# Side-chain replacements in a nanobody against a *Haloarcula* copper-binding protein

The target is the four-helix bundle copper-binding protein from *Haloarcula*.

Target sequence: MSQPLTDAAHLSERERECLELCRHAVEVCEWCADECAGLDGMTECVRHCRDVTDVASLHCKLLARGSAHREALAGLCATVCRQCAEECRQHDHDHCRACAEVLSECAEACESMVK

Starting nanobody, numbered sequentially along the chain: QVQLVESGGGLVQAGGSLRLSCAASGSIVDDYVIGWYRQAPGKQREVVATSFSENFTFYADSVKGRFTISRDNDKNTVDLQMNNLKPEDTADYYCRARERFDGPGGEKYWGQGTQVTVSS

Backbone model:
Amino acid sequence: MSQPLTDAAHLSERERECLELCRHAVEVCEWCADECAGLDGMTECVRHCRDVTDVASLHCKLLARGSAHREALAGLCATVCRQCAEECRQHDHDHCRACAEVLSECAEACESMVK
Amino acid sequence: QVQLVESGGGLVQAGGSLRLSCAASGSIVDDYVIGWYRQAPGKQREVVATSFSENFTFYADSVKGRFTISRDNDKNTVDLQMNNLKPEDTADYYCRARERFDGPGGEKYWGQGTQVTVSS
């Protein structure tokens, strides 16, 4: 994980929690996609994990700098996290279960940012 | 390019403890996602514990509450404390480092492994 941006000190508690959970989502999805590589029937799981990594990474950056677009991106981040979690739950692997749990927490935090 | 050397394996009675250590050289452990994996005879290699960062870890269900993974940046090591060992924990244990944020198929580095045998 890259270093937290120096601007994180201005974030609300809700924003800091969301940022931390999005960082966790990036880490766990990179790991989960790597664990899925070479396993049969995991192509959709890998695709969803890569989407989460891309969107959550961007969300972390927008949160840290207070971008006017952070709420719209939080909505997308919640969507991709929930879709990936749903995909992961269809597979009987420890890494998929762990990923689904982390992503559900991240999605919930991102949804709170929209409302 | 990181090189990994595992140590701490051996023979232990059921209920006992061992501490495995993964010493890194050539790079610092903080730059990597570090995991411990194991492979029992005739079985596929499986993840035991993964340290994503100092405060974010994963444990396989079979070892939760018994094993603890930890980083020591001063020693440049990632250790696995194994308590209440069971015969089913018998396996070759491997340390793996994966580079952060390299995308699909990022560089992975394995140690040579250390053998753990748990007798009943």

All structures and outcomes here come from computation, not from experiment.

## T50D+R100K+K108R

What happens when the binder takes T50D+R100K+K108R? Predicted affinity is far lower than for the starting design, our reference. There, binder T50 rests on target W31, while R100 and K108 form salt bridges with target E27 and D34. The mutant cannot be placed reliably. A carboxylate beside tryptophan may be costly, but the two charge-preserving replacements could share the blame.

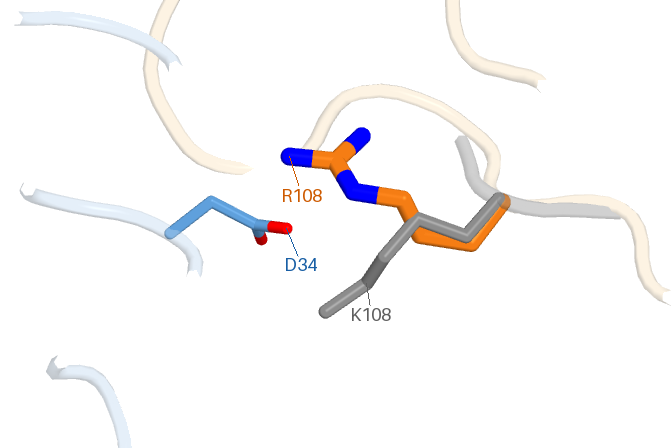
K108R near target D34 on the reference pose, with the old side chain gray, the new orange and target residues blue. Each close-up shows one of several predicted models, with close polar atoms joined by dashes; the text goes by what most predictions agree on, which may be fewer bonds.

## D102Y

Does a tyrosine in CDR3, D102Y, make a difference? It is predicted to be tolerated, with no gain, so the reference stays. Binder D102 has no stable partner, whereas tyrosine lies against target V26 and S57. Added contact need not mean a better design.

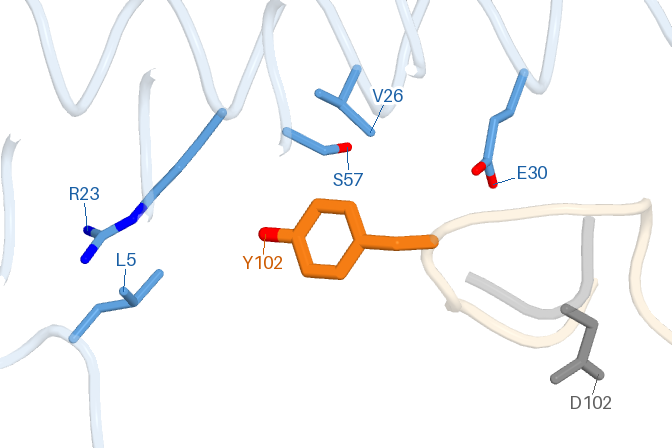
D102Y on the mutant pose, near target V26, E30 and S57.

## F52L+F56N+F101V

How does the binder fare with three rings removed by F52L+F56N+F101V? The calculation strongly disfavors it. In the reference, binder F52 covers target E27, V28 and W31; F56 meets target H24, E27, V28 and V102; and F101 touches target V26 and E30. No dependable complex emerges with the smaller side chains, suggesting that aromatic surface matters, without showing which ring matters most.

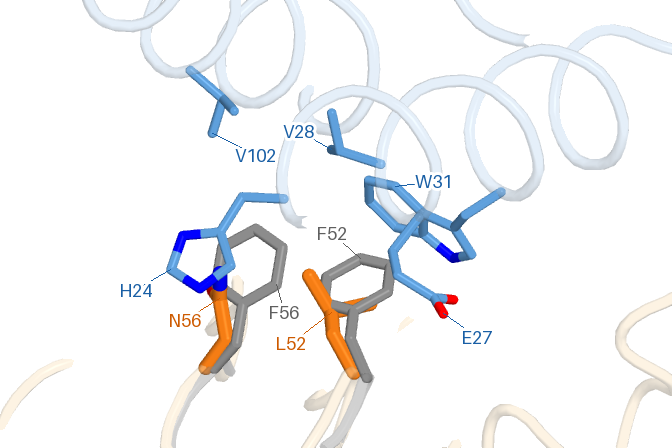
F56N and F52L on the reference pose, near target H24, E27, V28 and W31.

## F56Y+F58I

What about F56Y+F58I, both in CDR2? The pair is predicted to be severely damaging, and the binder's placement becomes uncertain. Binder F58 normally lies against target W31, D94 and A98, where isoleucine may be a poor substitute for a flat ring. The added hydroxyl at binder position 56, near target H24 and V102, could also contribute.

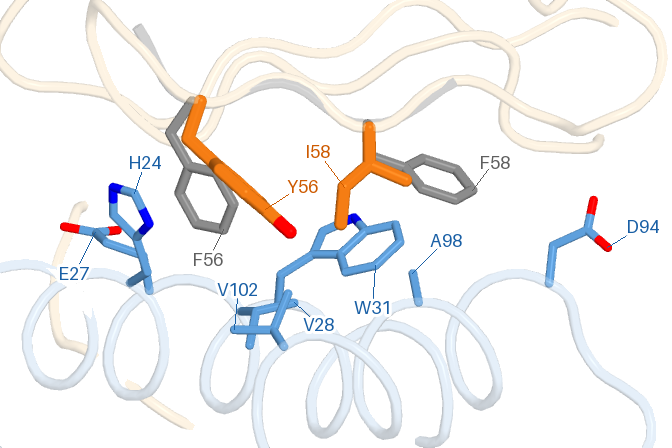
F56Y and F58I on the reference pose, near target H24, W31, A98 and V102.

## F101Y

What does one hydroxyl do in F101Y? Predicted affinity is higher, and this mutant becomes the reference. The CDR3 ring keeps target V26 and E30, reaches target T53 and hydrogen-bonds to target D54. Tyrosine plausibly suits this partly acidic patch by retaining the packing while supplying a hydrogen-bond donor.

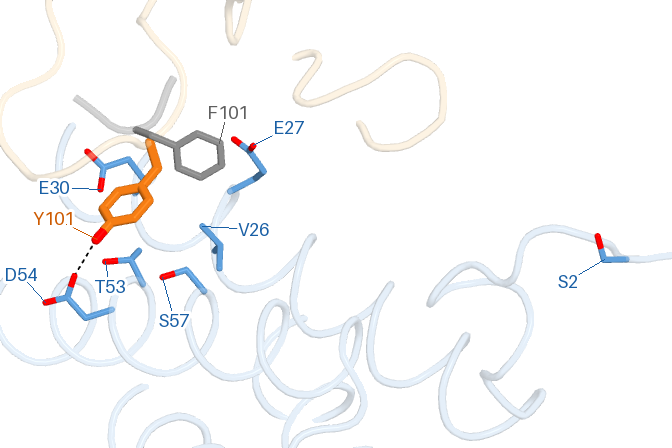
F101Y beside target V26, E30, T53 and D54.

## F52Y

And the same addition in CDR2, F52Y? Here predicted affinity is far lower. The binder adopts another pose, with the ring leaving target E27, V28 and W31 for target E101, V102 and E105. The original site probably cannot accommodate a hydroxyl, which needs both space and a polar partner.

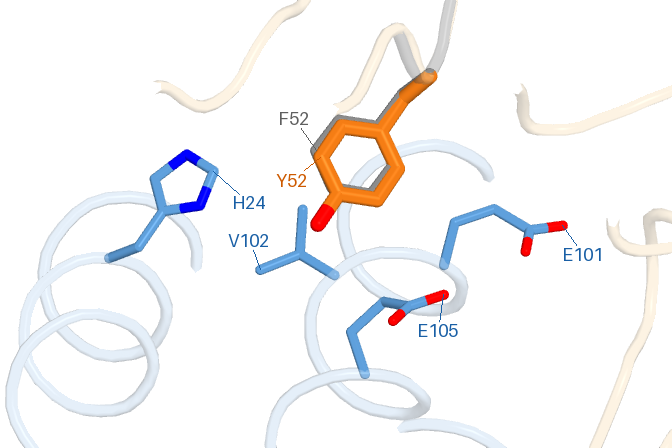
F52Y on the mutant pose, near target E101, V102 and E105.

## S53D+F56K

How are two new charges, S53D+F56K, received? The calculation favors them, and both join the reference. Binder K56 keeps the old ring's contact with target H24 but gives up target V102. Binder S53 has no steady partner, and its replacement sits near the like charge of target E27.

Nearby, binder F52 gains target H24, binder Y101 trades target E30 and T53 for E27, and binder V47 leaves target W31. Lysine may suit the generally acidic surface, but these contacts do not clearly explain the gain.

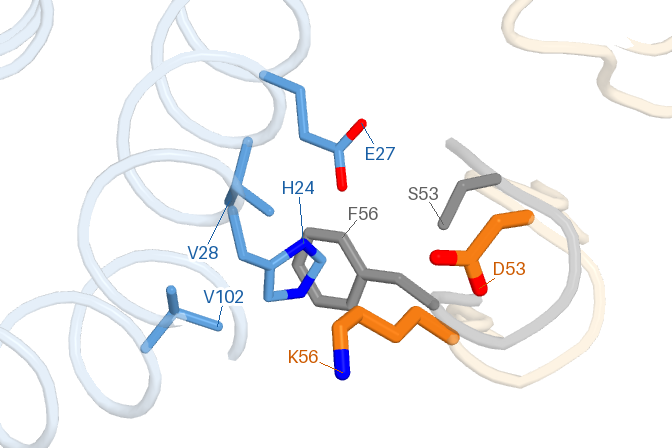
F56K and S53D near target H24, E27, V28 and V102.

## P104L

What follows from exchanging the CDR3 proline in P104L? Predicted affinity is lower. Proline sits against target A33 and D34, while leucine finds no lasting contact. Around target E27, binder R100 loses its salt bridge and binder Y101 swaps packing for a backbone hydrogen bond. Proline's rigidity may therefore help position the whole loop.

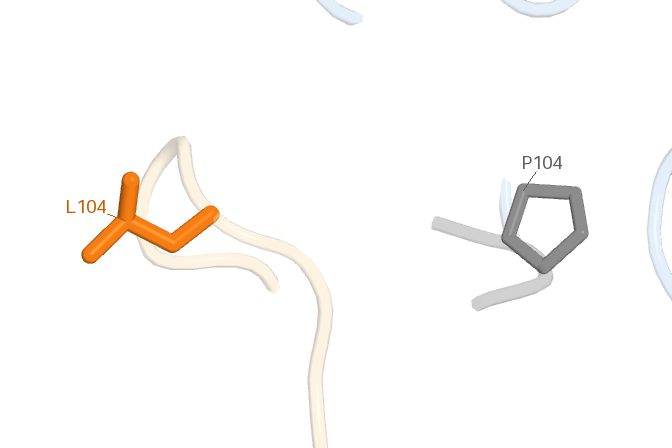
P104L, with the reference binder laid onto the mutant pose.

## Y101P

Suppose a proline is added instead, as Y101P? This is strongly disfavored by the calculation. Binder Y101 presses against target V26 and E27, but proline only grazes target E30. The loss of the aromatic ring and the new backbone restriction probably both count.

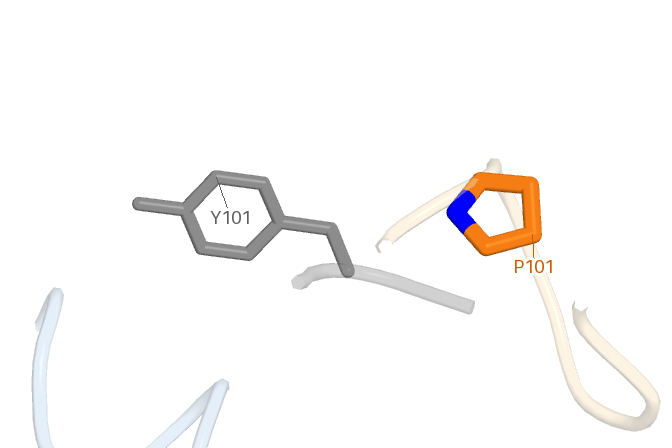
Y101P, with the reference binder laid onto the mutant pose.

## K56F+Y101G+P104L

Where does K56F+Y101G+P104L leave the binder? The combination is predicted to be damaging. The restored F56 adds target V28 and V102 to its H24 contact, but G101 offers only a backbone hydrogen bond to target E30, and L104 loses proline's packing. Binder F52 and F58 also lose target H24 and H95, respectively. Since P104L is disfavored alone, this says little about position 56.

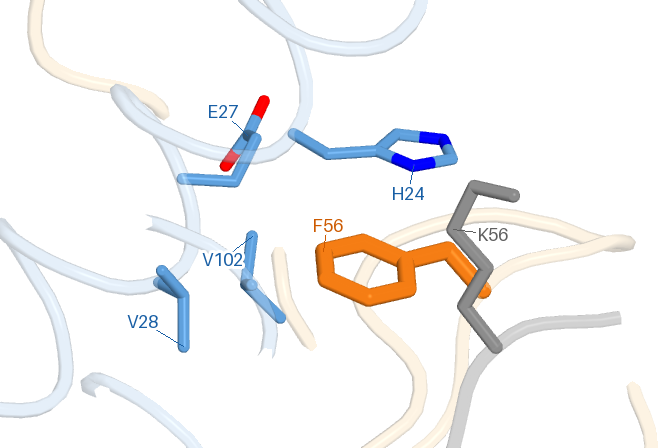
K56F near target H24, E27, V28 and V102.

## D102Y on the current reference

How does D102Y behave with S53D+F56K in place? This time predicted affinity is lower. Binder D102 brushes target E30, and tyrosine makes a backbone hydrogen bond there, without its earlier packing on target V26 and S57. Binder R96 meanwhile loses its salt bridge to target D34, a possible source of the cost. A replacement's effect can depend on its background.

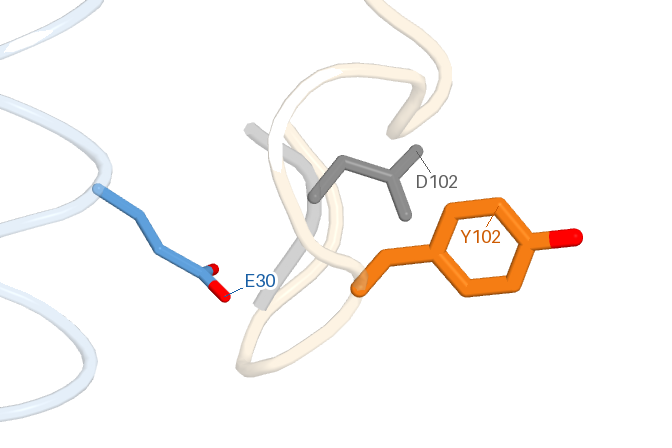
D102Y beside target E30.

## Y101W

What does a larger ring bring in Y101W? The calculation disfavors it. Tyrosine's packing against target V26 and E27 gives way to glancing contact with target V26 and E30. Tryptophan presumably fits less closely, so being aromatic is not enough here.

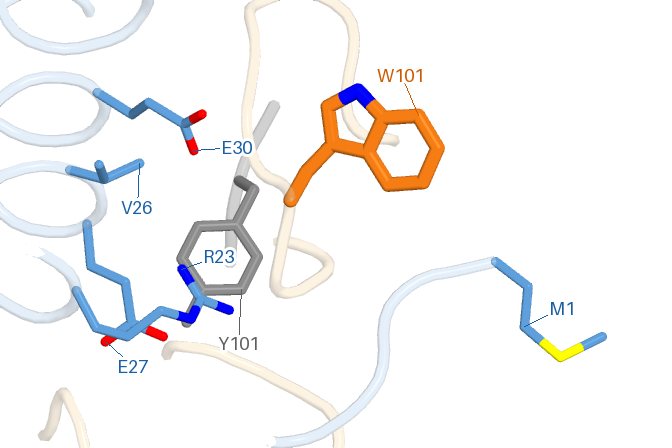
Y101W near target R23, V26, E27 and E30.

## T50W+F58N

What if CDR2 gains one aromatic residue and loses another, through T50W+F58N? Predicted affinity is far lower, and no trustworthy arrangement is found. In the reference, binder T50 touches and hydrogen-bonds to target W31, while binder F58 spans target W31, D94, H95 and A98. Tryptophan may crowd the first site and asparagine underfill the second, though their effects cannot be separated.

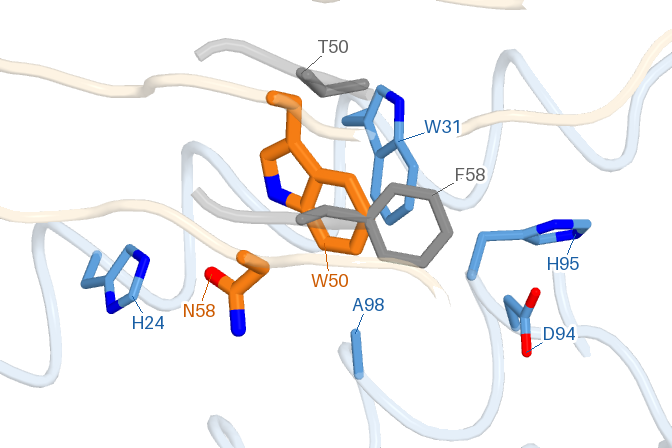
F58N and T50W near target W31, D94, H95 and A98.

## F52Y on the current reference

How does F52Y fare alongside binder D53 and K56? It is again predicted to be severely damaging. Phenylalanine nestles among target H24, E27, V28 and W31. With tyrosine the pose changes, and the ring lies on target E108, E111 and S112, hydrogen-bonding to the E108 backbone. Displacement in two backgrounds strengthens the inference that the original site rejects the hydroxyl.

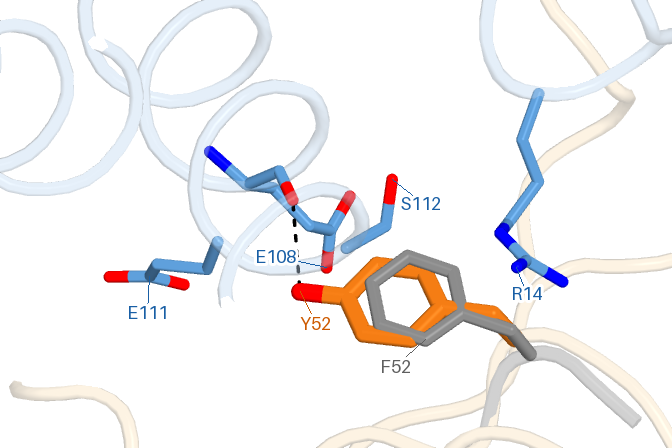
F52Y on the mutant pose, near target E108, E111 and S112.

## Y101S

Can a hydroxyl serve without the ring, as in Y101S? Predicted affinity is lower. Serine merely skims target V26 and E30, where tyrosine rests against target V26 and E27. Together with phenylalanine, proline and tryptophan, this suggests that binder position 101 prefers tyrosine's particular combination of shape and polarity.

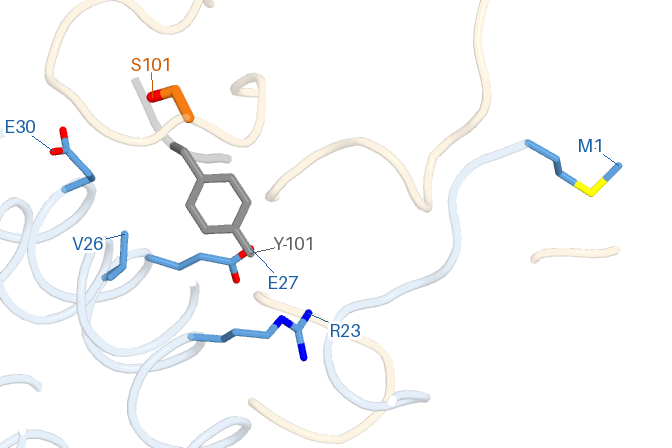
Y101S near target R23, V26, E27 and E30.

## F58I+R96F

What comes of F58I+R96F? The calculation strongly disfavors the pair and yields no convincing complex. Binder R96 normally bridges to target D34 and E35, which uncharged phenylalanine cannot do, and F58I removes the ring from target W31, D94, H95 and A98. Either loss might be enough.

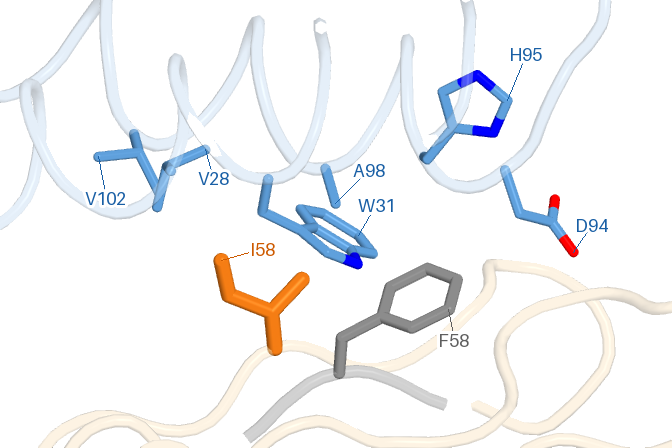
F58I near target W31, D94, H95 and A98.

## R100K

Are two positive side chains interchangeable in R100K? The replacement is predicted to be damaging. Lysine preserves the salt bridge to target E27 but loses arginine's packing against that residue. Arginine's broad, flat end group apparently contributes something beyond charge.

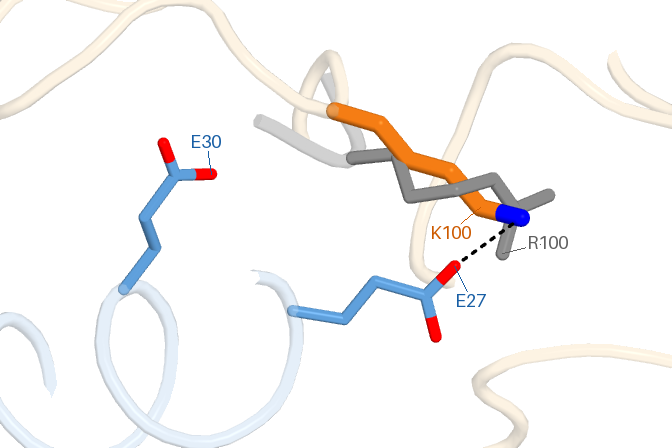
R100K beside target E27 and E30.

## V33T+E54R+N55G

What is the effect of V33T+E54R+N55G, across CDR1 and CDR2? It is predicted to be advantageous, and all three enter the reference. Binder V33 only brushes target W31, whereas threonine hydrogen-bonds to target E27, and binder D53 gains a backbone hydrogen bond to the same glutamate.

Binder E54 and N55 have no steady partners, nor does G55, while R54 lies near the like charge of target R23. The new hydrogen bonds, a more positive binder and glycine's flexibility may each help, but none is tested alone.

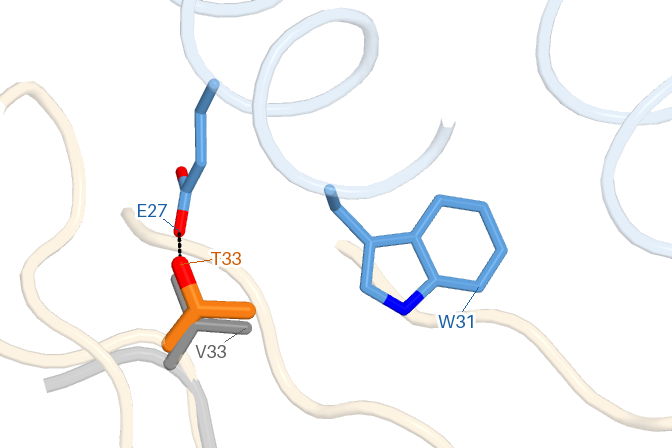
V33T near target E27 and W31.

## The design with V33T+S53D+E54R+N55G+F56K+F101Y

The best design overall carries these six replacements, with a confidently modelled interface and far higher predicted affinity than the start.

Final sequence: QVQLVESGGGLVQAGGSLRLSCAASGSIVDDYTIGWYRQAPGKQREVVATSFDRGKTFYADSVKGRFTISRDNDKNTVDLQMNNLKPEDTADYYCRARERYDGPGGEKYWGQGTQVTVSS

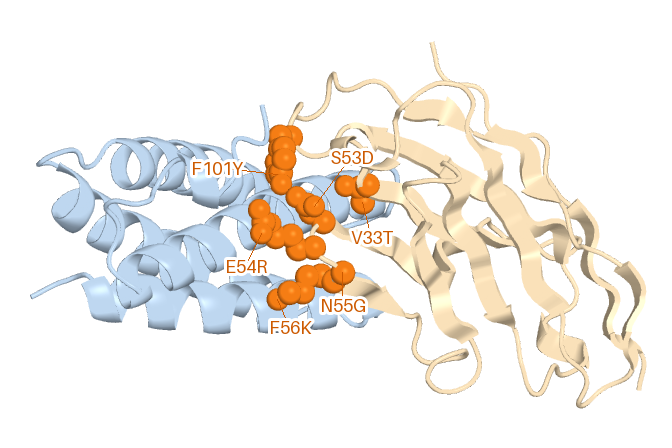
The final complex, with the target pale blue, the binder pale orange and side chains that differ from the start as orange spheres.

What, then, does this target want? The predictions favor aromatic packing on its helices: binder F52 against target H24, E27, V28 and W31, and binder Y101 against target V26 and E27. They also favor keeping binder F58 and the small, polar T50 beside target W31, although that evidence comes only from combined replacements.

Around this packing, the target's acids are met by positive charges and hydrogen-bond donors. Binder R96, R98 and K108 pair with target D34, binder R96 and Y37 engage target E35, and binder R100, T33 and D53 converge on target E27. Arginine is preferred to lysine at binder position 100 and proline to leucine at 104, while 56 can do without a ring, at least alongside D53.

The predictions argue against a hydroxyl on binder F52, against proline, serine or tryptophan at 101, and against stripping several rings at once. Tyrosine at 102 is neutral at best, and even a conservative replacement needs checking against the site it must fit.